# Editing an antibody against a putative oligoketide cyclase/lipid transport protein

Target, from Halieaceae: MIEINRSALLPYSARQLFDLVSEISAYPDYIPGCTGAKLLGQWERGVEAELTVSALGVKQSFATRNTVIDGQEIRMELLNGPLQHLVGRWLFKPLSDSACKIELNLIFETTGSLKKIAAKQLVERTSTTVVDALIQQAHKLFGRAS

Starting antibody Fv, numbered sequentially along each chain: VH: QVQLTESGPGLVAPSQSLSITCTVSGFSLTSYNIHWVRQPPGKGLEWLVVIWSDDDKDYNSALKSRLSISKDNSKSQVFLKMNSLQTDDTAMYYCARFYSLDYWGQGTTLTVSS VL: DIELTQSPATLSVTPGDSVSLSCRASQSISFALHWYQQKSHESPRLLIKYASESLSGIPSRFSGSGSGTDFTLSINSVETEDFGMYFCQQSFTLPYTFGGGTKLEIK

Predicted complex (target, then binder):
């Protein structure tokens, strides 16, 4: 089992950061390796989405069921993809009205085939850089002129 | 409405094989993984096996030599077999859905008695 | 295999009391911890998933907390229908494992 844990302290509200992360259609614009994002539908407690990621010459799509606690948490559970299981969460912890600690926790595992080994490496590479991409996008969208 | 239902033989003699079926409704086996869990009378829960949405499989290593699992996505059925039954295989057998085991069947009792 | 240790083994309370049930993992399982209630002659019922996530149809008096190795299920103002067995389960790594359970009983 592989665990990725990342966090950042940002001078933006939990609402701003939650809304940024919730806009999955924008991910290909700023997340390295994300080449596609589409909304597959809604369900009682959130959305189903598909992300397409590419790195190291490998391109894979991941469909997740996302559960939303508005302004606080986004949880992701793999429905379809090249992994046996993937579960993740974003946490948006307010430090003040204008500051937030964001956390990304991912748990995933693959066994067996070469396809699943390549997908594991793709998820590891993409997920280790996604928080940095979010930070840069947040500064771009919410930062004052510099 | 998500539902899982187990069906099995009830009583078997030692050394025979168990075959039980989990029939599901309200979701697709191409999107959700299915697990088998057993509970001996008055005891705790033991995880047995998973069949993943892509038909890949993982087994409890202590039981792997005696277990097999398969599914028919179009019939919404998952099939568990266990060979070489012994009396300590007597338990309630459940199927359950997904990583958090969010829905369980009612279970089917297996008694292994000589 | 990851061992889950639940404590106490038995908890005797009066309806209206608030209680906490403990589950400790032998190694970090991140947030991949789930709580179940099992009443006599019934299948387990999921109460809390992923340490703290509430579920539709589960009374709000049930809540969960923790991450890593230490997890807690809290029941605020126990009701008579809450008596039974409570299990934790980890989905961090295979084989999935369950705690030995805590029996919640009337005092």

All structures and binding outcomes here are computed predictions, not measurements.

## Candidate 1

Q: VH S53 (CDR-H2) grazes target L79. VL Y50 (CDR-L2) lies against target R75, E77 and V87, hydrogen-bonding to E77 and, through backbone, R75. Would VH S53Y + VL Y50S make the modelled complex more or less stable?

A: Much less stable, with no reliable placement of the antibody, so the starting design remains the parent. Losing the well-connected VL tyrosine is a plausible cause, though either edit could be responsible.

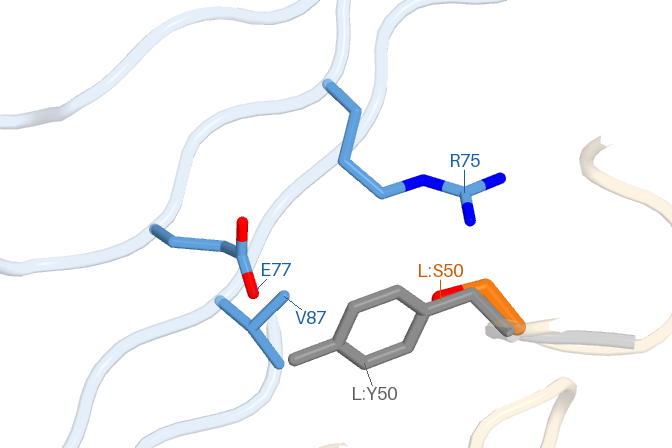
VL Y50S near target R75, E77 and V87, with the old side chain gray, the new one orange and target residues blue. Here and below, any dashes link polar atoms that lie close in one sampled model; the text counts only contacts that most of the models share.

## Candidate 2

Q: VL F92 (CDR-L3) rests on target M1 and I107. What is the predicted net effect of VL F92Y on binding?

A: A net gain, making this the parent. The ring keeps its contacts and adds a hydrogen bond to target E3, while VH Y99 gains contact with target V87. The hydroxyl probably helps by reaching a polar partner without sacrificing packing.

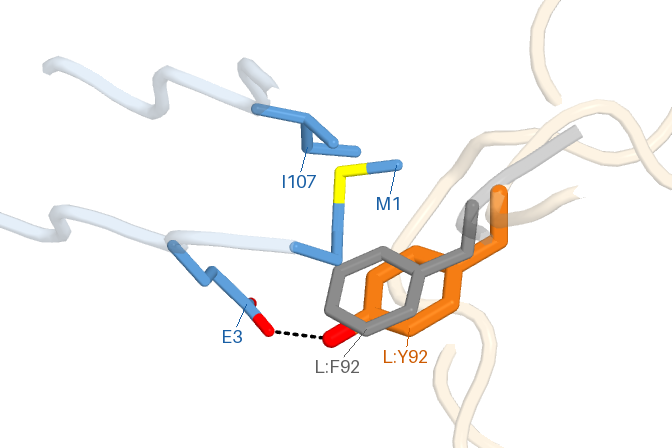
VL F92Y with target M1, E3 and I107.

## Candidate 3

Q: VH W52 (CDR-H2) leans on target Q84. How does VH W52Y affect computed binding strength?

A: It decreases, and the parent stays. The tyrosine still meets Q84, as VH Y99 now does, but VH S31 and S53 lose contact with target L79, and VH Y32 with target R65. The smaller ring may let neighbouring loops settle less snugly.

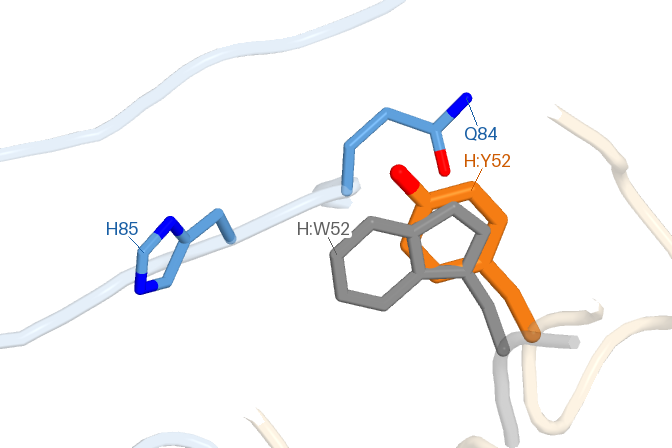
VH W52Y with target Q84 and H85.

## Candidate 4

Q: VH Y32 (CDR-H1) sits against target R65 and L79. What would you expect VH Y32Q to do to binding, if anything?

A: Probably weaken it greatly. No dependable binding mode emerges, and the edit is dropped. Glutamine is polar but presumably cannot replace the tyrosine's broad face against these side chains.

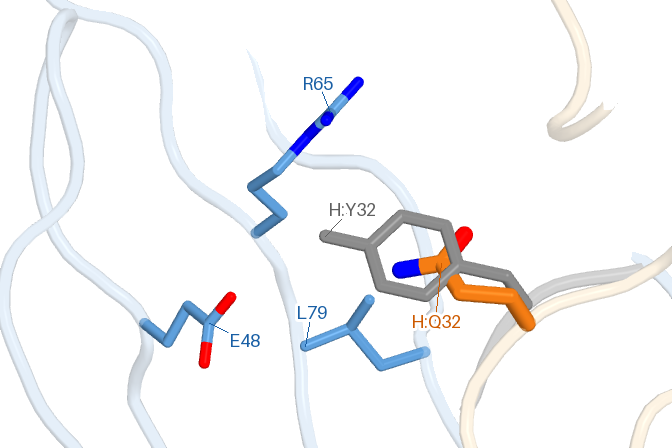
VH Y32Q near target E48, R65 and L79.

## Candidate 5

Q: VH Y32 contacts target R65 and L79, and VH F98 (CDR-H3) contacts both plus E77 and L78. VH S100 brushes target E77, and VL S52 (CDR-L2) hydrogen-bonds to target R75. Would you expect VH Y32F + VH F98W + VH S100N + VL S52G to destabilise the complex?

A: Yes, severe destabilisation is predicted, with the orientation unresolved, so the parent is kept. Lost hydroxyls or crowding by tryptophan could be to blame, but the edits cannot be separated.

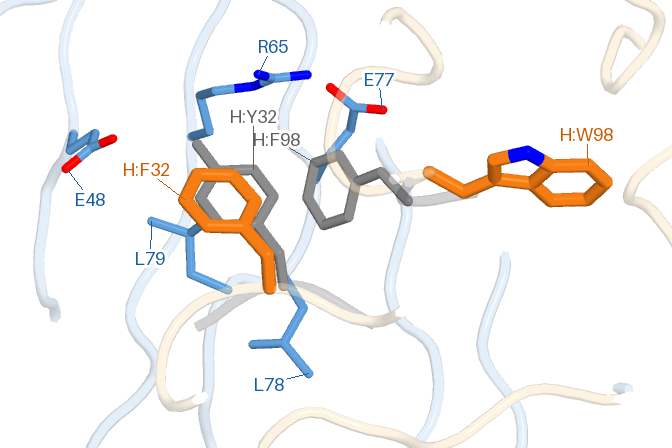
VH F98W + VH Y32F near target R65, E77, L78 and L79.

## Candidate 6

Q: VH S31 (CDR-H1) touches target L79, and VH Y32 touches R65 and L79. VH D58 (CDR-H2) skims target Q84, and VL T93 (CDR-L3) skims target M1 and E109. Would VH S31M + VH Y32H + VH D58N + VL T93V make the modelled complex more or less stable?

A: Far less stable, and none is kept. The antibody's position becomes uncertain. Replacing VH Y32 is a recurring suspect, though it is not isolated here.

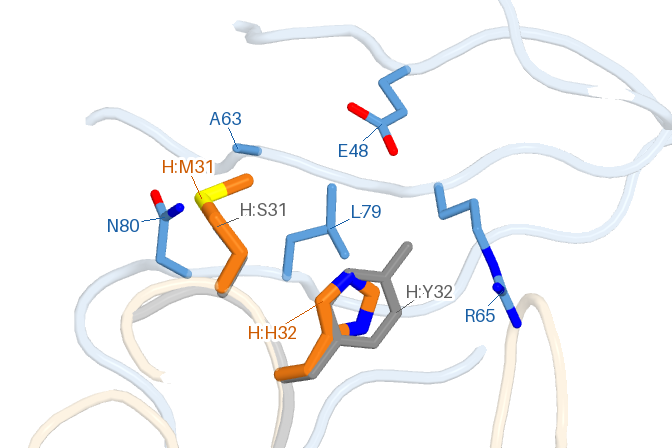
VH Y32H + VH S31M near target R65, L79 and N80.

## Candidate 7

Q: VH F98 nestles among target R65, E77, L78 and L79. What is the predicted net effect of VH F98S on binding?

A: A large net loss, leaving no credible complex, so the parent stands. Serine is probably too short to fill the space or offer a compensating interaction.

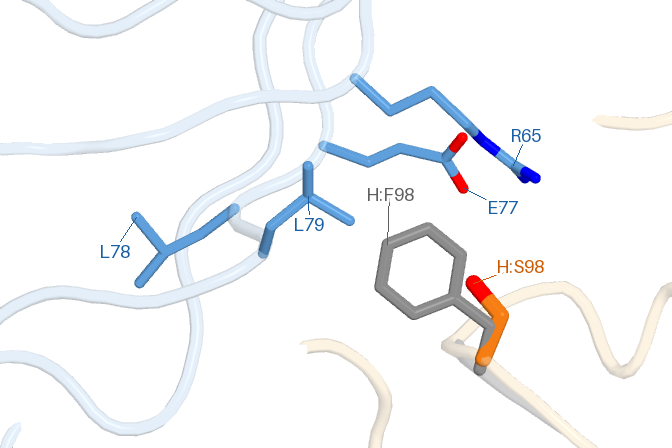
VH F98S near target R65, E77, L78 and L79.

## Candidate 8

Q: VH Y32 lies along target R65 and L79. How does VH Y32I affect computed binding strength?

A: It falls sharply, no clear docking emerges, and the edit is discarded. Since glutamine also fares badly alone, neither greasiness nor polarity seems sufficient. This pose appears to depend on tyrosine's particular shape and chemistry.

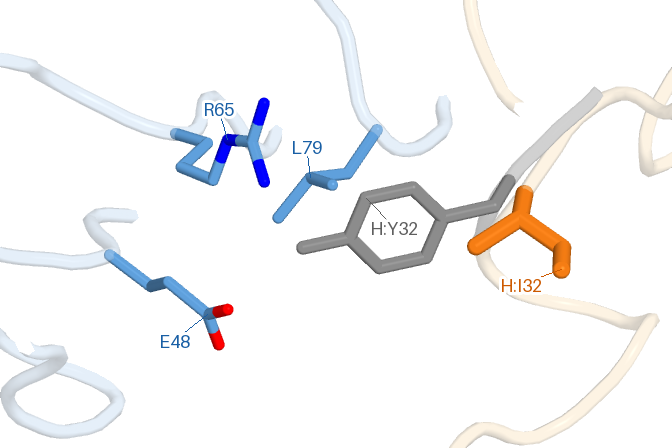
VH Y32I near target E48, R65 and L79.

## Candidate 9

Q: VH W52 touches target Q84, while VH D56 (CDR-H2) hydrogen-bonds to Q84 and forms a salt bridge with target K116. VH F98 contacts target R65, E77, L78 and L79, and VL L94 (CDR-L3) has no steady partner. What would you expect VH W52Y + VH D56E + VH F98K + VL L94K to do to binding?

A: Probably strengthen it, and this becomes the parent. The pose shifts. VH K98 forms a salt bridge with target E77, and VL K94 with target E109. VH Y52 keeps Q84 and hydrogen-bonds to E109, while VH E56 trades its old partners for target T111.

Elsewhere, VH D54 gains a hydrogen bond to Q84, VH Y99 reaches target M1, and VH D58 comes near the like-charged E109. VH S31 and Y32 leave the target's R65/L79 patch. Pairing lysines with glutamates plausibly offsets these losses, though no edit can be credited alone. VH W52Y, unfavorable by itself, is evidently acceptable in this company.

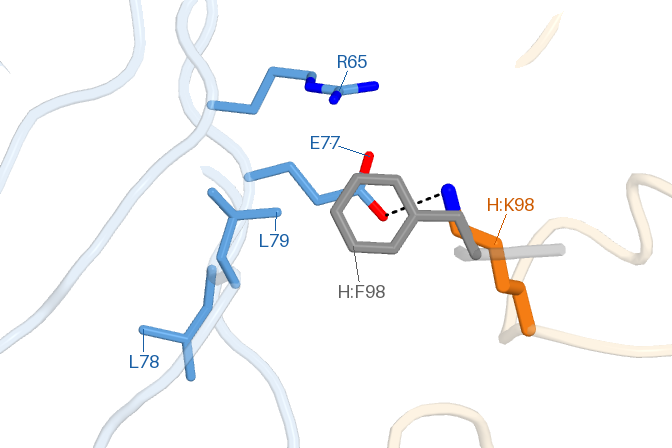
VH F98K with target R65, E77, L78 and L79.

## Candidate 10

Q: VH D54 (CDR-H2) hydrogen-bonds to target Q84 and pairs with K116, and VH Y99 (CDR-H3) rests on target M1 and H85. In CDR-L3, VL S91 grazes M1 and VL Y96 hydrogen-bonds to target E109. Would you expect VH D54S + VH Y99A + VL S91T + VL Y96G to destabilise the complex?

A: Yes, it is likely much destabilised, with no trustworthy pose, and the parent is retained. Removing both tyrosines may hollow out the interface, though the other edits could contribute.

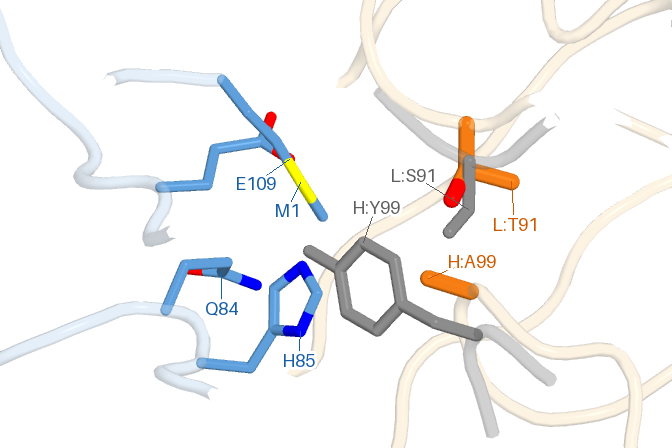
VH Y99A + VL S91T near target M1, Q84, H85 and E109.

## Candidate 11

Q: VL S30 (CDR-L1) sits against target E3 and hydrogen-bonds to it. Would VL S30D make the modelled complex more or less stable?

A: Much less stable. The antibody finds no settled position, and serine stays. The edit swaps a small hydrogen-bond donor for a negative charge beside a glutamate, probably costing the bond and adding repulsion.

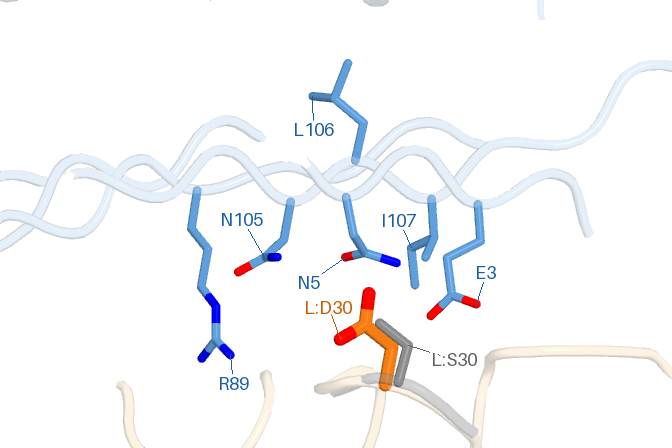
VL S30D near target E3, R89, N105 and I107.

## Candidate 12

Q: VH D54 has a hydrogen bond to target Q84 and a salt bridge with K116, while VH S100 makes no lasting contact. What is the predicted net effect of VH D54N + VH S100D on binding?

A: A large net gain, and both are carried forward in a new parent. VH N54 only brushes target Q84 and T111, and VH D100 lies near the like-charged target E77. VH E56 gains a hydrogen bond to the backbone of target G112, while VH Y52 loses its bond to E109. These contacts do not explain the gain or show which edit produces it.

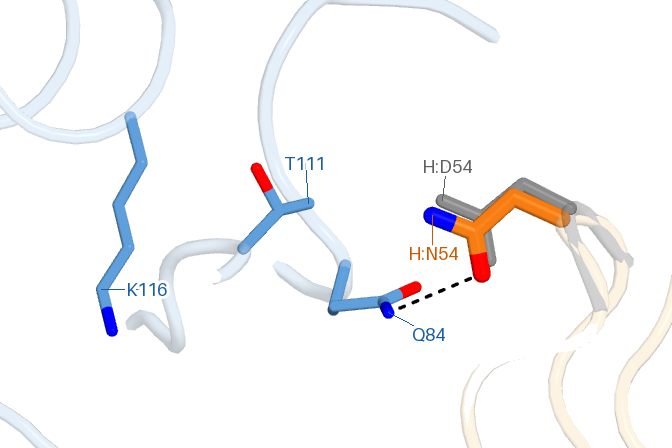
VH D54N with target Q84, T111 and K116.

## Candidate 13

Q: VH N54 skims target Q84 and T111, while VH E56 touches T111 and hydrogen-bonds to Q84 and the G112 backbone. VH D58 neighbours target E109, and VL S52 hydrogen-bonds to target R75. How does VH N54G + VH E56L + VH D58G + VL S52P affect computed binding strength?

A: It drops steeply, with no convincing arrangement, so the parent stays. Leucine cannot make glutamate's hydrogen bonds, and the glycines and proline may reshape their loops. Any of these could outweigh relief of the repulsion near E109.

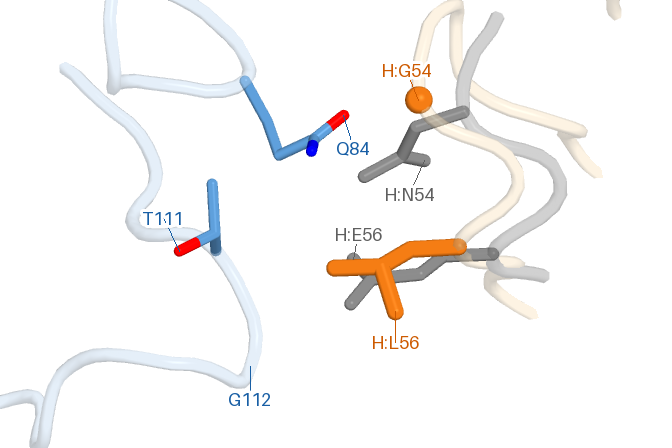
VH E56L + VH N54G near target Q84, T111 and G112.

## Candidate 14

Q: VH Y52 touches target Q84, and VL S30 and S52 hydrogen-bond to target E3 and R75 respectively. VL Y50 covers target V87 and I107, bonding to H85 and, through backbone, R75. What would you expect VH Y52L + VL S30N + VL Y50L + VL S52A to do to binding?

A: Probably weaken it severely. The pose is left in doubt, and nothing is adopted. The combined loss of aromatic rings and hydroxyls is a plausible cause.

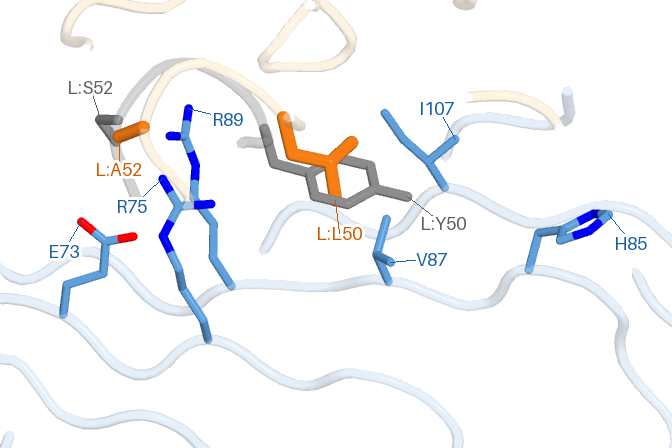
VL Y50L + VL S52A near target R75, H85, V87 and I107.

## Candidate 15

Q: VH Y52 meets target Q84, and VH Y99 rests on target M1 and H85 while hydrogen-bonding to E109. VL S28 (CDR-L1) grazes target E3, and VL K94 pairs with E109. Would you expect VH Y52R + VH Y99A + VL S28P + VL K94R to destabilise the complex?

A: Yes, heavy destabilisation is predicted, without a well-defined interface, and the parent holds. Arginine preserves the charge at VL 94, so the lost rings seem likelier culprits. VH Y99A also appears in candidate 10, but never alone.

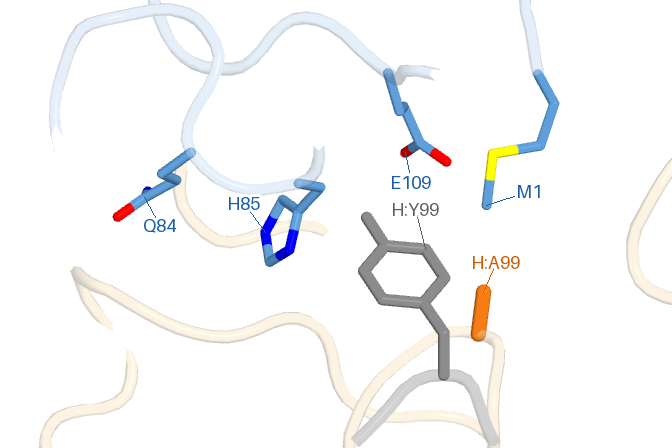
VH Y99A near target M1, Q84, H85 and E109.

## Candidate 16

Q: VL Y50 lies over target V87 and I107, with a hydrogen bond to H85 and a backbone one to R75. Would VL Y50K make the modelled complex more or less stable?

A: Far less stable, with no reliable fit, so tyrosine stays. Like the serine and leucine tried here in combinations, lysine lacks a hydroxyl-bearing ring, which seems to suit this partly greasy, partly polar patch.

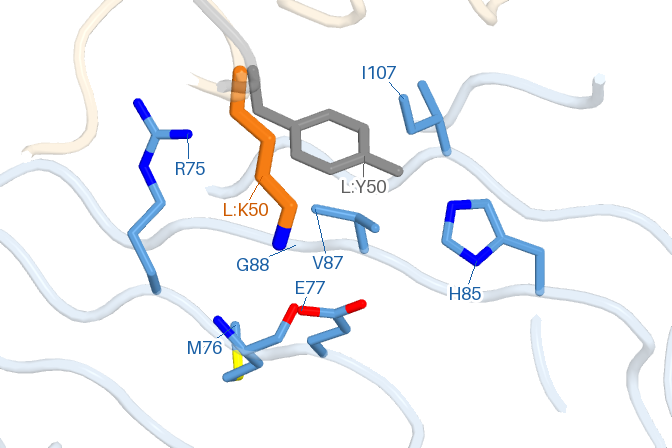
VL Y50K near target R75, E77, H85, V87 and I107.

## What the predictions favor

The best design is candidate 12, with a confidently modelled interface and far better predicted binding than the start. It carries VH W52Y + VH D54N + VH D56E + VH F98K + VH S100D + VL F92Y + VL L94K.

Final sequence: VH: QVQLTESGPGLVAPSQSLSITCTVSGFSLTSYNIHWVRQPPGKGLEWLVVIYSNDEKDYNSALKSRLSISKDNSKSQVFLKMNSLQTDDTAMYYCARKYDLDYWGQGTTLTVSS VL: DIELTQSPATLSVTPGDSVSLSCRASQSISFALHWYQQKSHESPRLLIKYASESLSGIPSRFSGSGSGTDFTLSINSVETEDFGMYFCQQSYTKPYTFGGGTKLEIK

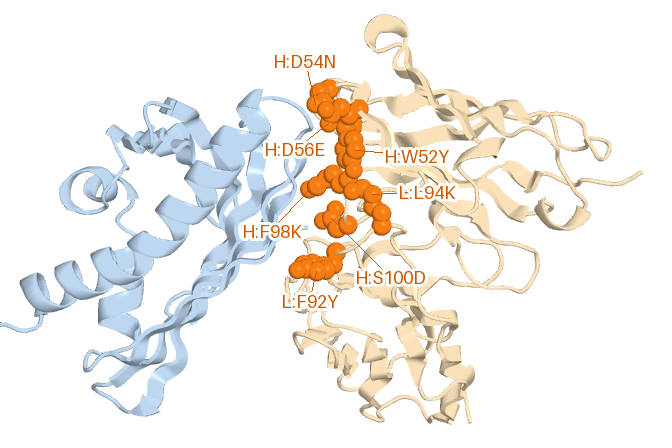
The whole final complex, with the target pale blue, the binder pale orange and side chains that differ from the start as orange spheres.

The predictions favor aromatic rings across the target's exposed strands and N-terminus: VL F31 and Y50 over V87 and I107, VH Y99 against M1 and H85, and VL Y92 against M1 and E3. VL Y50 and Y92 have support from single edits, whereas VL F31 is never varied.

The target's glutamates appear to want positive charges or hydrogen-bond donors. E77 pairs with VH K98 and framework VL K49, E109 with VL K94, VL Y96 and VH Y99, and E3 with VL S30. Polar side chains line the rest: VH E56 at target Q84 and G112, and VL S52 and E53 at target R75 and T67. VH N54 and D100 are favored together, for unclear reasons.

The predictions argue against an acid at VL 30 and against losing the ring at VL 50. In the earlier pose, they also disfavor replacing VH Y32 or shrinking VH 98 to serine. Context matters, since VH Y52 is favored only alongside other edits, and the best design tolerates acids near both E77 and E109.